# Designing a helical minibinder against a restriction endonuclease

Our target is a restriction endonuclease from the Terrabacteria group, or possibly one domain of it. The site centers on a helical face that mixes polar and hydrophobic side chains, flanked by loops and by the two ends of the target's chain.

Here is the target: MGLFSKKKKDIHFEIVTGNDFEHIIAYYFQLTGAKKVEVSPPSNDGGKDVVFYEKKKKYIVECKKYTSQKIGRPKIQQFHSAIINENAAGGIFITTSYFTLAAIEYAQKHSIEIWDKDVLYTKLKKAKMNPRFHF

And here is the starting design, a 71-residue minibinder with three helices: QPPLSSEDANQQWVFYLFFKALLAENGISRASYRLALREVRALYRRFGVSRREARRYERYFRREYRKLRRQ

The predicted pose of the binder on its target:
């Protein structure tokens, strides 16, 4: 017999800054089982914002909080280089916006995971994290 | 007290964002602070926040509330 708790609530929050976004993403991965999740120092622009481990493999994450600007192929190419330079097993590029077709095609060709606004929103909501983005 | 781990810091940040959103929705006051704290506390068990972590987070929330109140 299944019992449902009526007292559980989701976290609701405002995402104002890019640093807020990075910490939200880091916490999401912690909740879904990732290990050693870290947000990169604000002054370090190495092309990665979050680092985590899964099954002892290193993954890096890039986070872009944009109002309307789409992510083009050059930014995905820069991230691809960062994955290689970090000797990561893979990477995830996450944005509050969308990707151009050229960016999607490049990411697919090189097995780079991408999350646009719709994917991001769905994943956060499944983790009971209900963001409101401010730009 | 020992430094927060990176993972503890991420959790604190997210709970602080929730706390701050509740203050903003209700106006910064002693009443809204108490309401925000109650709502945050209601989520600790669900998200696996220990009593030790909760005490550290709430000290930080109180400090930040006092700063916001003075503005």
């Amino acid at each position: 017999m299944g019992l449902f708790s009526k007292k559980k609530k989701d976290i609701h929050f405002e995402i104002v800054t890019g640093n807020d976004f990075e910490h939200i993403i880091a916490y999401y991965f912690q909740l879904t089982g990732a290990k050693k999740v870290e947000v990169s120092p604000p002054s370090n622009d190495g092309g990665k914002d979050v680092v985590f481990y899964e099954k002892k493999k290193k993954y890096i994450v890039e986070c872009k909080k944009y109002t309307s600007q789409k992510i083009g192929r050059p930014k995905i190419q820069q991230f691809h280089s960062a994955i290689i330079n970090e000797n990561a097993a893979g990477g995830i590029f996450i944005t509050t916006s969308y990707f151009t077709l050229a960016a999607i095609e490049y990411a697919q060709k090189h097995s780079i995971e991408i999350w646009d606004k719709d994917v991001l929103y769905t994943k956060l909501k499944k983790a009971k994290m209900n963001p409101r983005f401010h730009f | 007290q020992p430094p927060l781990s990176s993972e503890d810091a991420n959790q604190q940040w997210v709970f602080y964002l929730f706390f701050k959103a509740l203050l903003a929705e209700n106006g910064i006051s002693r009443a809204s602070y108490r309401l925000a704290l109650r709502e945050v506390r209601a989520l600790y068990r669900r998200f696996g926040v220990s009593r030790r972590e909760a005490r550290r987070y709430e000290r930080y929330f109180r400090r930040e509330y006092r700063k916001l109140r003075r503005q």

Every structure we look at is a prediction, and every verdict on binding is calculated from those structures, with nothing measured. Each variant is built on the current lead and compared with it.

## Around the target's Y27 and Q30

We begin with Q to E at position 11, in the binder's first helix, where the glutamine hydrogen-bonds to the target's Y27 and rests against it. The edit is computed to be favorable, and this variant becomes the current lead. Glutamate keeps both interactions, and the binder's F15 now meets Y27 too. Probably a carboxylate with the same reach makes a better acceptor for the tyrosine hydroxyl.

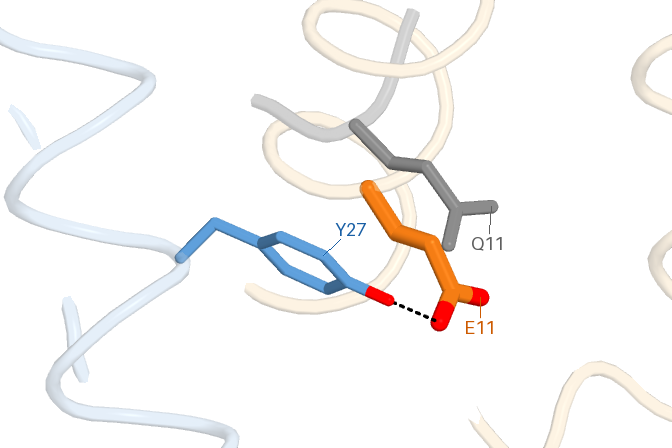
Q to E at position 11 beside the target's Y27, with the old side chain in gray, the new one in orange and target residues in blue. Here and below, any dashes link polar atoms that lie close in one sampled model; the discussion ignores those that don't recur across predictions.

Now take three edits together: E to I at position 11, E to V at position 39 and R to L at position 46. E11 holds that bond to Y27, while in the second helix E39 has no consistent partner and R46 lies against the target's K128. This combination is computed to be strongly unfavorable, with no reliable placement of the binder. Isoleucine cannot make the bond to Y27, but we cannot separate that loss from the other edits.

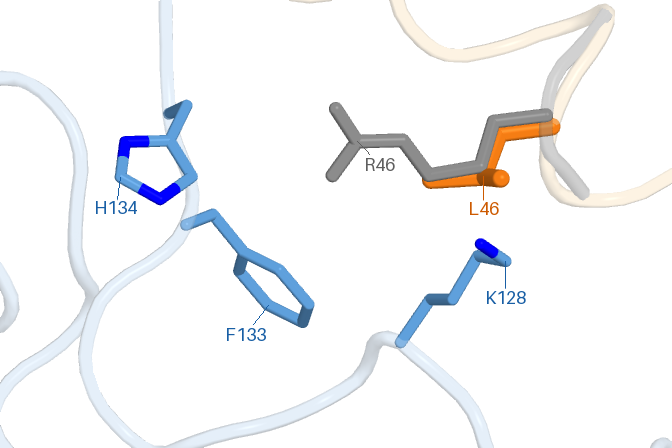
R to L at position 46, laid onto the earlier design's pose, with the target's K128, F133 and H134.

What about E to R at position 11, reversing the charge that faces the target's Y27? The result is computed to be unfavorable. Arginine still touches the tyrosine, but the hydrogen bond goes, the binder shifts, and its S6 loses a bond to the backbone of the target's V37. This suggests that the position needs an acceptor, which arginine's side chain is not.

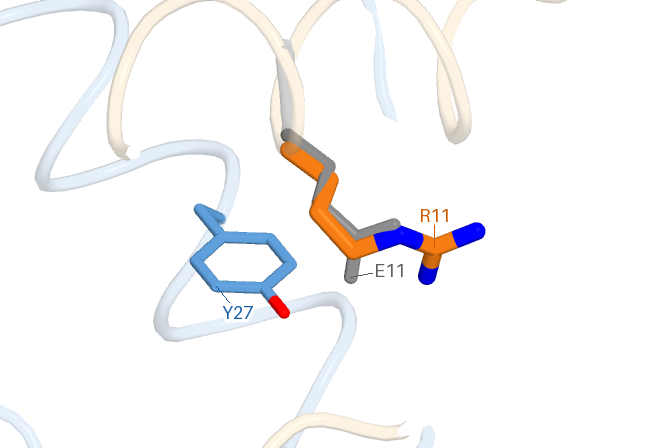
E to R at position 11, next to the target's Y27.

One residue back, we have N to T at position 10. The asparagine sits against the target's A26 and hydrogen-bonds to its Q30. Threonine here is computed to be unfavorable. It touches the target's H23, A26, Y27 and Q30, yet makes no hydrogen bond, so the wider contact apparently fails to replace what the amide supplied.

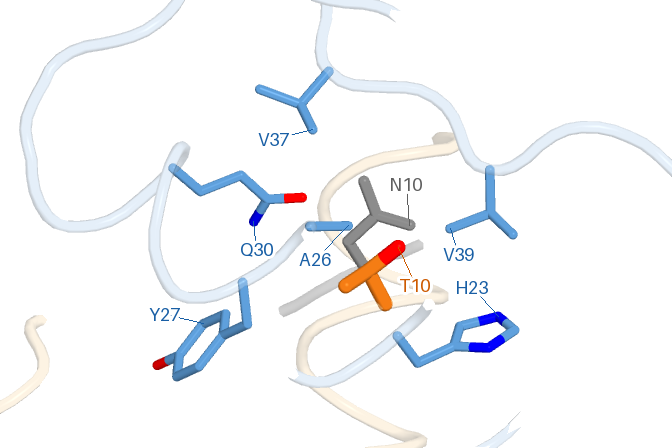
N to T at position 10, among the target's H23, A26, Y27 and Q30.

## The start of the first helix and its neighbors

Next comes S to P at position 6. The serine bonds to the backbone of the target's V37 and leans on its E38. This edit is computed to be favorable, so we carry it forward. Proline gives up the bond but stays against E38, while the binder's V14 and F15 reach the target's I11, and its L43 reaches the target's K9. Proline often suits the first turn of a helix, and stiffening that turn may be what helps.

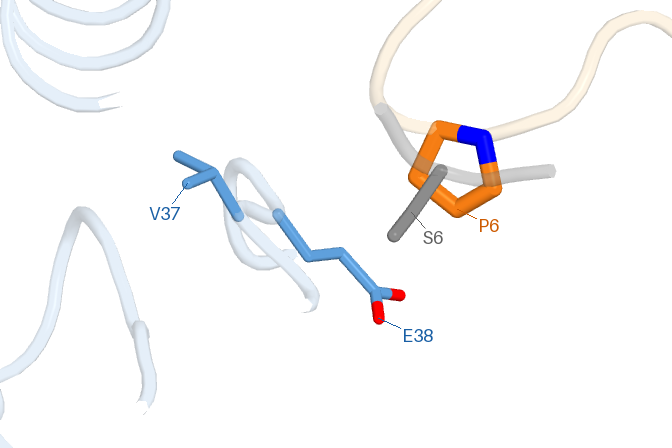
S to P at position 6, beside the target's V37 and E38.

We then combine E to A at position 7, W to R at position 13 and R to E at position 46. The binder's E7 touches the target's Q30 and K36, with hydrogen bonds to Q30 and to the backbone at K36 and V37. Its W13 lies against the target's N19 and H23 and bonds to D20. Its R46 contacts the target's K8, K9 and K128 and forms a salt bridge with D10.

Together, the edits are computed to be favorable, and all three enter the current lead. The binder settles into a shifted pose, with A7 keeping only the backbone bond to the target's Q30. R13 forms a salt bridge with the target's D20 and hydrogen bonds with N19 and H23. E46 pairs with the target's R132, and the binder's N10 gains a bond to H23. Matching charges is a plausible explanation, though no single edit can take the credit.

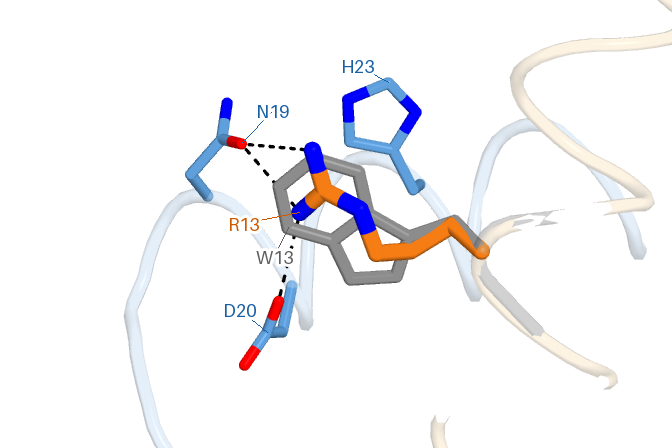
W to R at position 13, with the old binder laid onto the new pose, near the target's N19, D20 and H23.

Consider A to I at position 7, R to L at position 13 and F to V at position 15. These residues supply, respectively, the backbone bond to the target's Q30, the polar network around its D20, and contact with its F133. The set is computed to be strongly unfavorable, and no dependable pose emerges. Leucine cannot pair with D20 and valine offers less surface than phenylalanine, so either could contribute.

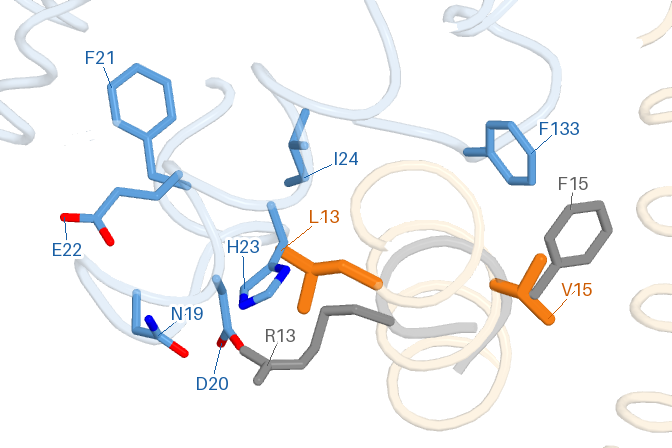
R to L at position 13 and F to V at position 15, laid onto the earlier design's pose, with the target's N19, D20, H23 and F133.

Back at the hydrogen bond to the target's Y27, we try E to D at position 11. The charge stays, and the side chain is one methylene shorter. That edit alone is computed to be strongly unfavorable, leaving the binder's placement uncertain. Since the longer glutamine was tolerated earlier, reach likely matters more than charge here, although aspartate's weaker preference for helices could also play a part.

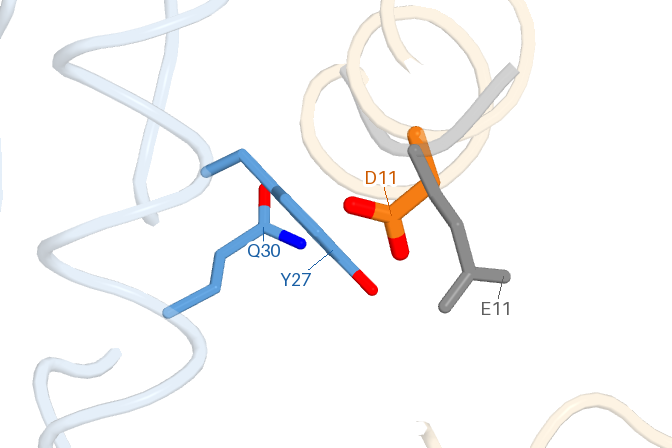
E to D at position 11, laid onto the earlier design's pose, near the target's Y27 and Q30.

## The third helix and the flanks of the interface

In the third helix we make Y to W at position 65, where the tyrosine has no lasting contact with the target. The edit is computed to be roughly neutral, and we keep the current lead. Tryptophan finds no partner either, which probably explains the indifference, even though the binder's L17 picks up the target's V16.

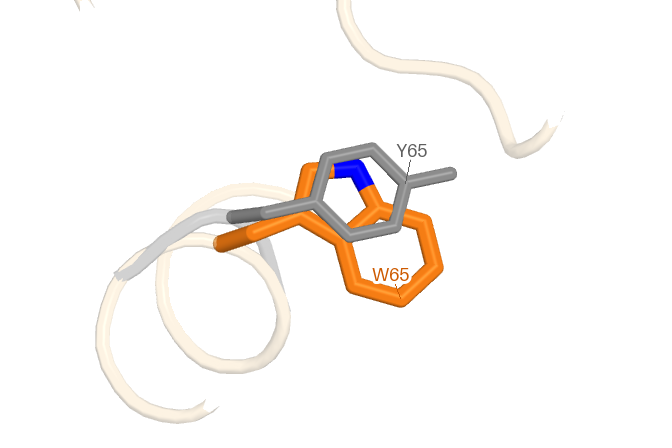
Y to W at position 65, with no target residue near enough to draw.

Another variant joins A to V at position 7, V to A at position 14 and N to D at position 26. A7 makes its backbone bond to the target's Q30, and N26 touches the target's F4. V14 nestles among the target's I24, Y27, M129, F133 and F135. This trio is computed to be unfavorable. V7 keeps the bond, but A14 reaches only Y27 and D26 loses F4. An underfilled hydrophobic pocket is a reasonable suspect, though the edit at 14 is not tested alone.

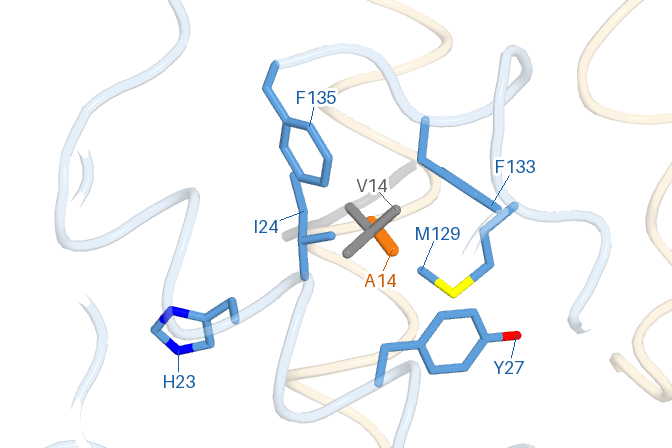
V to A at position 14, among the target's I24, Y27, M129, F133 and F135.

With E to N at position 53, we again change a third-helix residue that has no regular target partner. The effect is computed to be about neutral, and the edit is not kept. Asparagine also stays clear of the target, so losing this charge seems to matter little.

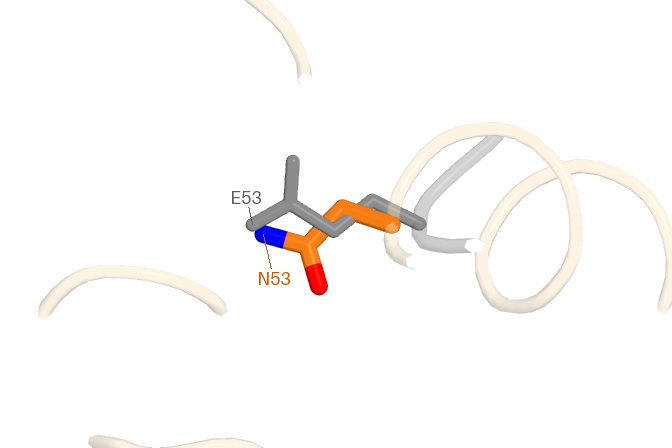
E to N at position 53, with no target residue close enough to be shown.

Now we put together E to N at position 11, E to D at position 25 and L to K at position 35. E11 bonds to the target's Y27, while E25 and L35 both rest on its F4. The outcome is computed to be strongly unfavorable. The binder shifts, and N11 bonds to the target's Q30 instead of Y27. D25 only grazes the target's R132, and K35 has no stable contact. A short side chain at 11 fits the aspartate result, but letting go of F4 may also cost something.

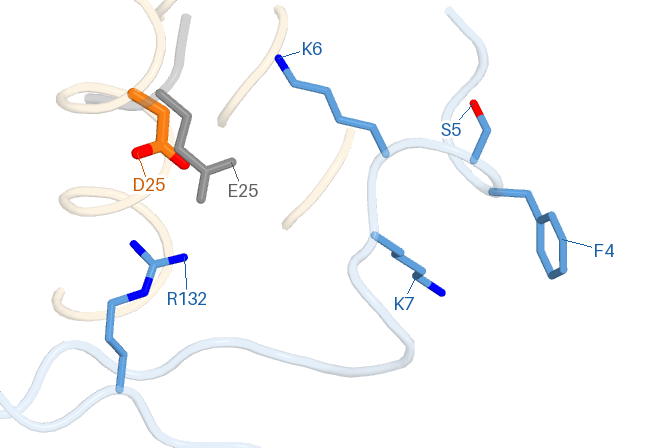
E to D at position 25, with the target's F4, S5, K6, K7 and R132.

## The hydrophobic patch and its polar border

Here is L to I at position 17, where leucine lies against the target's D20 and I24. The swap is computed to be unfavorable. Isoleucine retains both partners, but the binder's V14 loses the target's M129 and F135, and its N10 loses Y27. Branching close to the backbone may disturb how the helix seats.

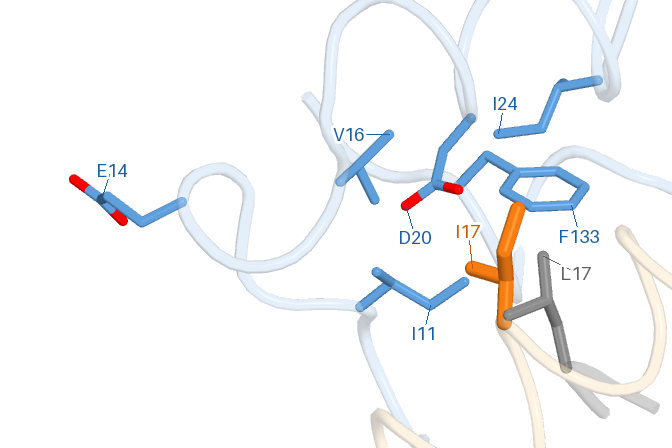
L to I at position 17, near the target's V16, D20, I24 and F133.

On the second helix, we try F to M at position 47. The ring contacts the target's Y27, L31, K128, R132 and F133. Methionine is computed to be unfavorable, and of those partners it keeps only Y27 and L31. A broad, flat ring presumably spans this surface better than a slim, flexible chain.

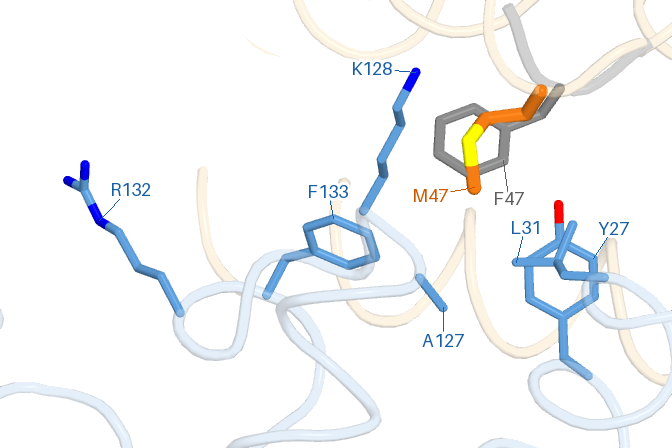
F to M at position 47, among the target's Y27, L31, K128, R132 and F133.

Take L to S at position 17, F to L at position 18 and E to G at position 25. L17 meets the target's D20 and I24, F18 meets its F133 and H134, and E25 meets its F4. These edits are computed to be strongly unfavorable, with no trustworthy pose to inspect. All three shrink a contacting side chain, and serine and glycine may weaken the helix too.

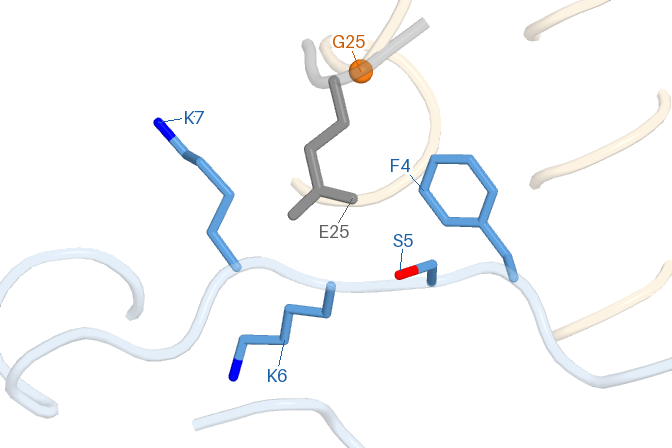
E to G at position 25, laid onto the earlier design's pose, beside the target's F4, S5, K6 and K7.

We also have N to S at position 10, E to F at position 11 and E to M at position 25. N10 bonds to the target's H23 and Q30, E11 bonds to its Y27, and E25 touches its F4. The variant is computed to be strongly unfavorable, and the prediction cannot place it with confidence. Lost hydrogen bonds are a likely cause, in line with the single edits at 10 and 11.

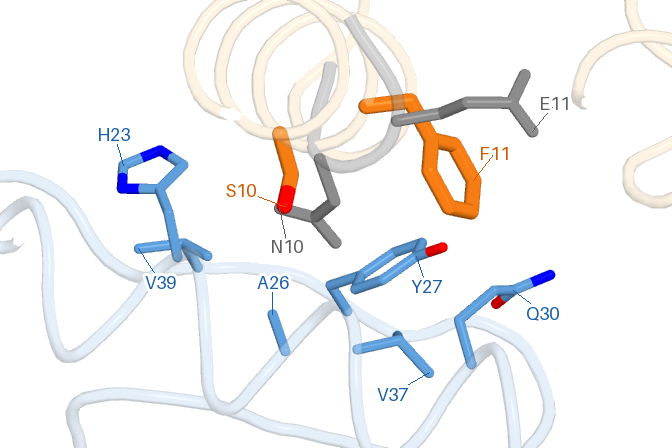
N to S at position 10 and E to F at position 11, with the target's H23, A26, Y27 and Q30.

Then there is V to K at position 14, L to H at position 17 and F to Y at position 18. V14 occupies the target's hydrophobic pocket, L17 covers its D20 and I24, and F18 lies on its F133 and H134. This set is computed to be strongly unfavorable, without a convincing pose. Each edit adds polarity to a largely nonpolar face, and burying lysine would probably be costly, though we cannot apportion the blame.

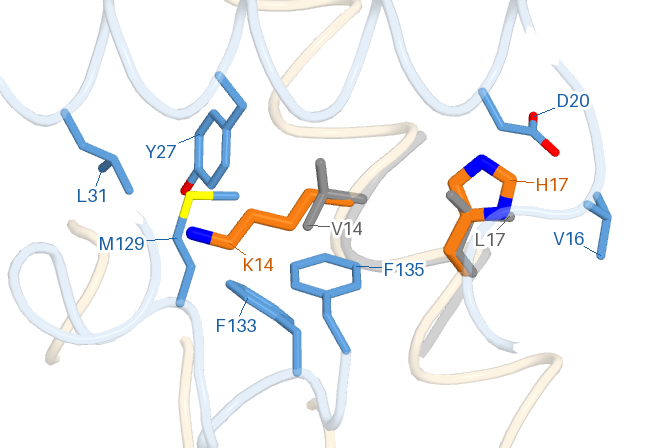
V to K at position 14 and L to H at position 17, laid onto the earlier design's pose, with the target's D20, Y27, M129, F133 and F135.

## What this target wants

The best design overall carries P6, A7, E11, R13 and E46 in place of the starting residues. It is computed to be far more favorable than the start, and its interface is predicted with confidence.

Its sequence is: QPPLSPADANEQRVFYLFFKALLAENGISRASYRLALREVRALYREFGVSRREARRYERYFRREYRKLRRQ

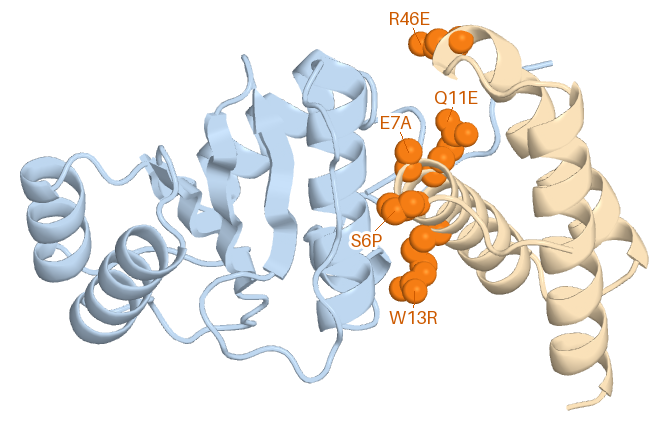
The final complex, with the target in pale blue, the binder in pale orange and the side chains that differ from the start as orange spheres.

The predictions favor a first helix that opens with proline at position 6 and presents well-matched polar groups: asparagine at 10 for the target's H23 and Q30, and glutamate at 11 for its Y27. They also favor arginine at 13 facing the target's D20 and glutamate at 46 facing its R132, although these arrive as a package with alanine at 7.

Alongside those, the models favor close nonpolar packing. Leucine at 17 and phenylalanine at 47 each outperform the substitute tested alone. Valine at 14 in the target's pocket, phenylalanines at 15 and 18 on its F133, and the binder's E25, N26 and L35 on its F4 also contribute contacts, but are tested only in combinations.

The two third-helix positions sampled appear tolerant. What the predictions advise against is shortening position 11 or reversing its charge, giving up the hydrogen bonds at 10, and making the hydrophobic face smaller or more polar.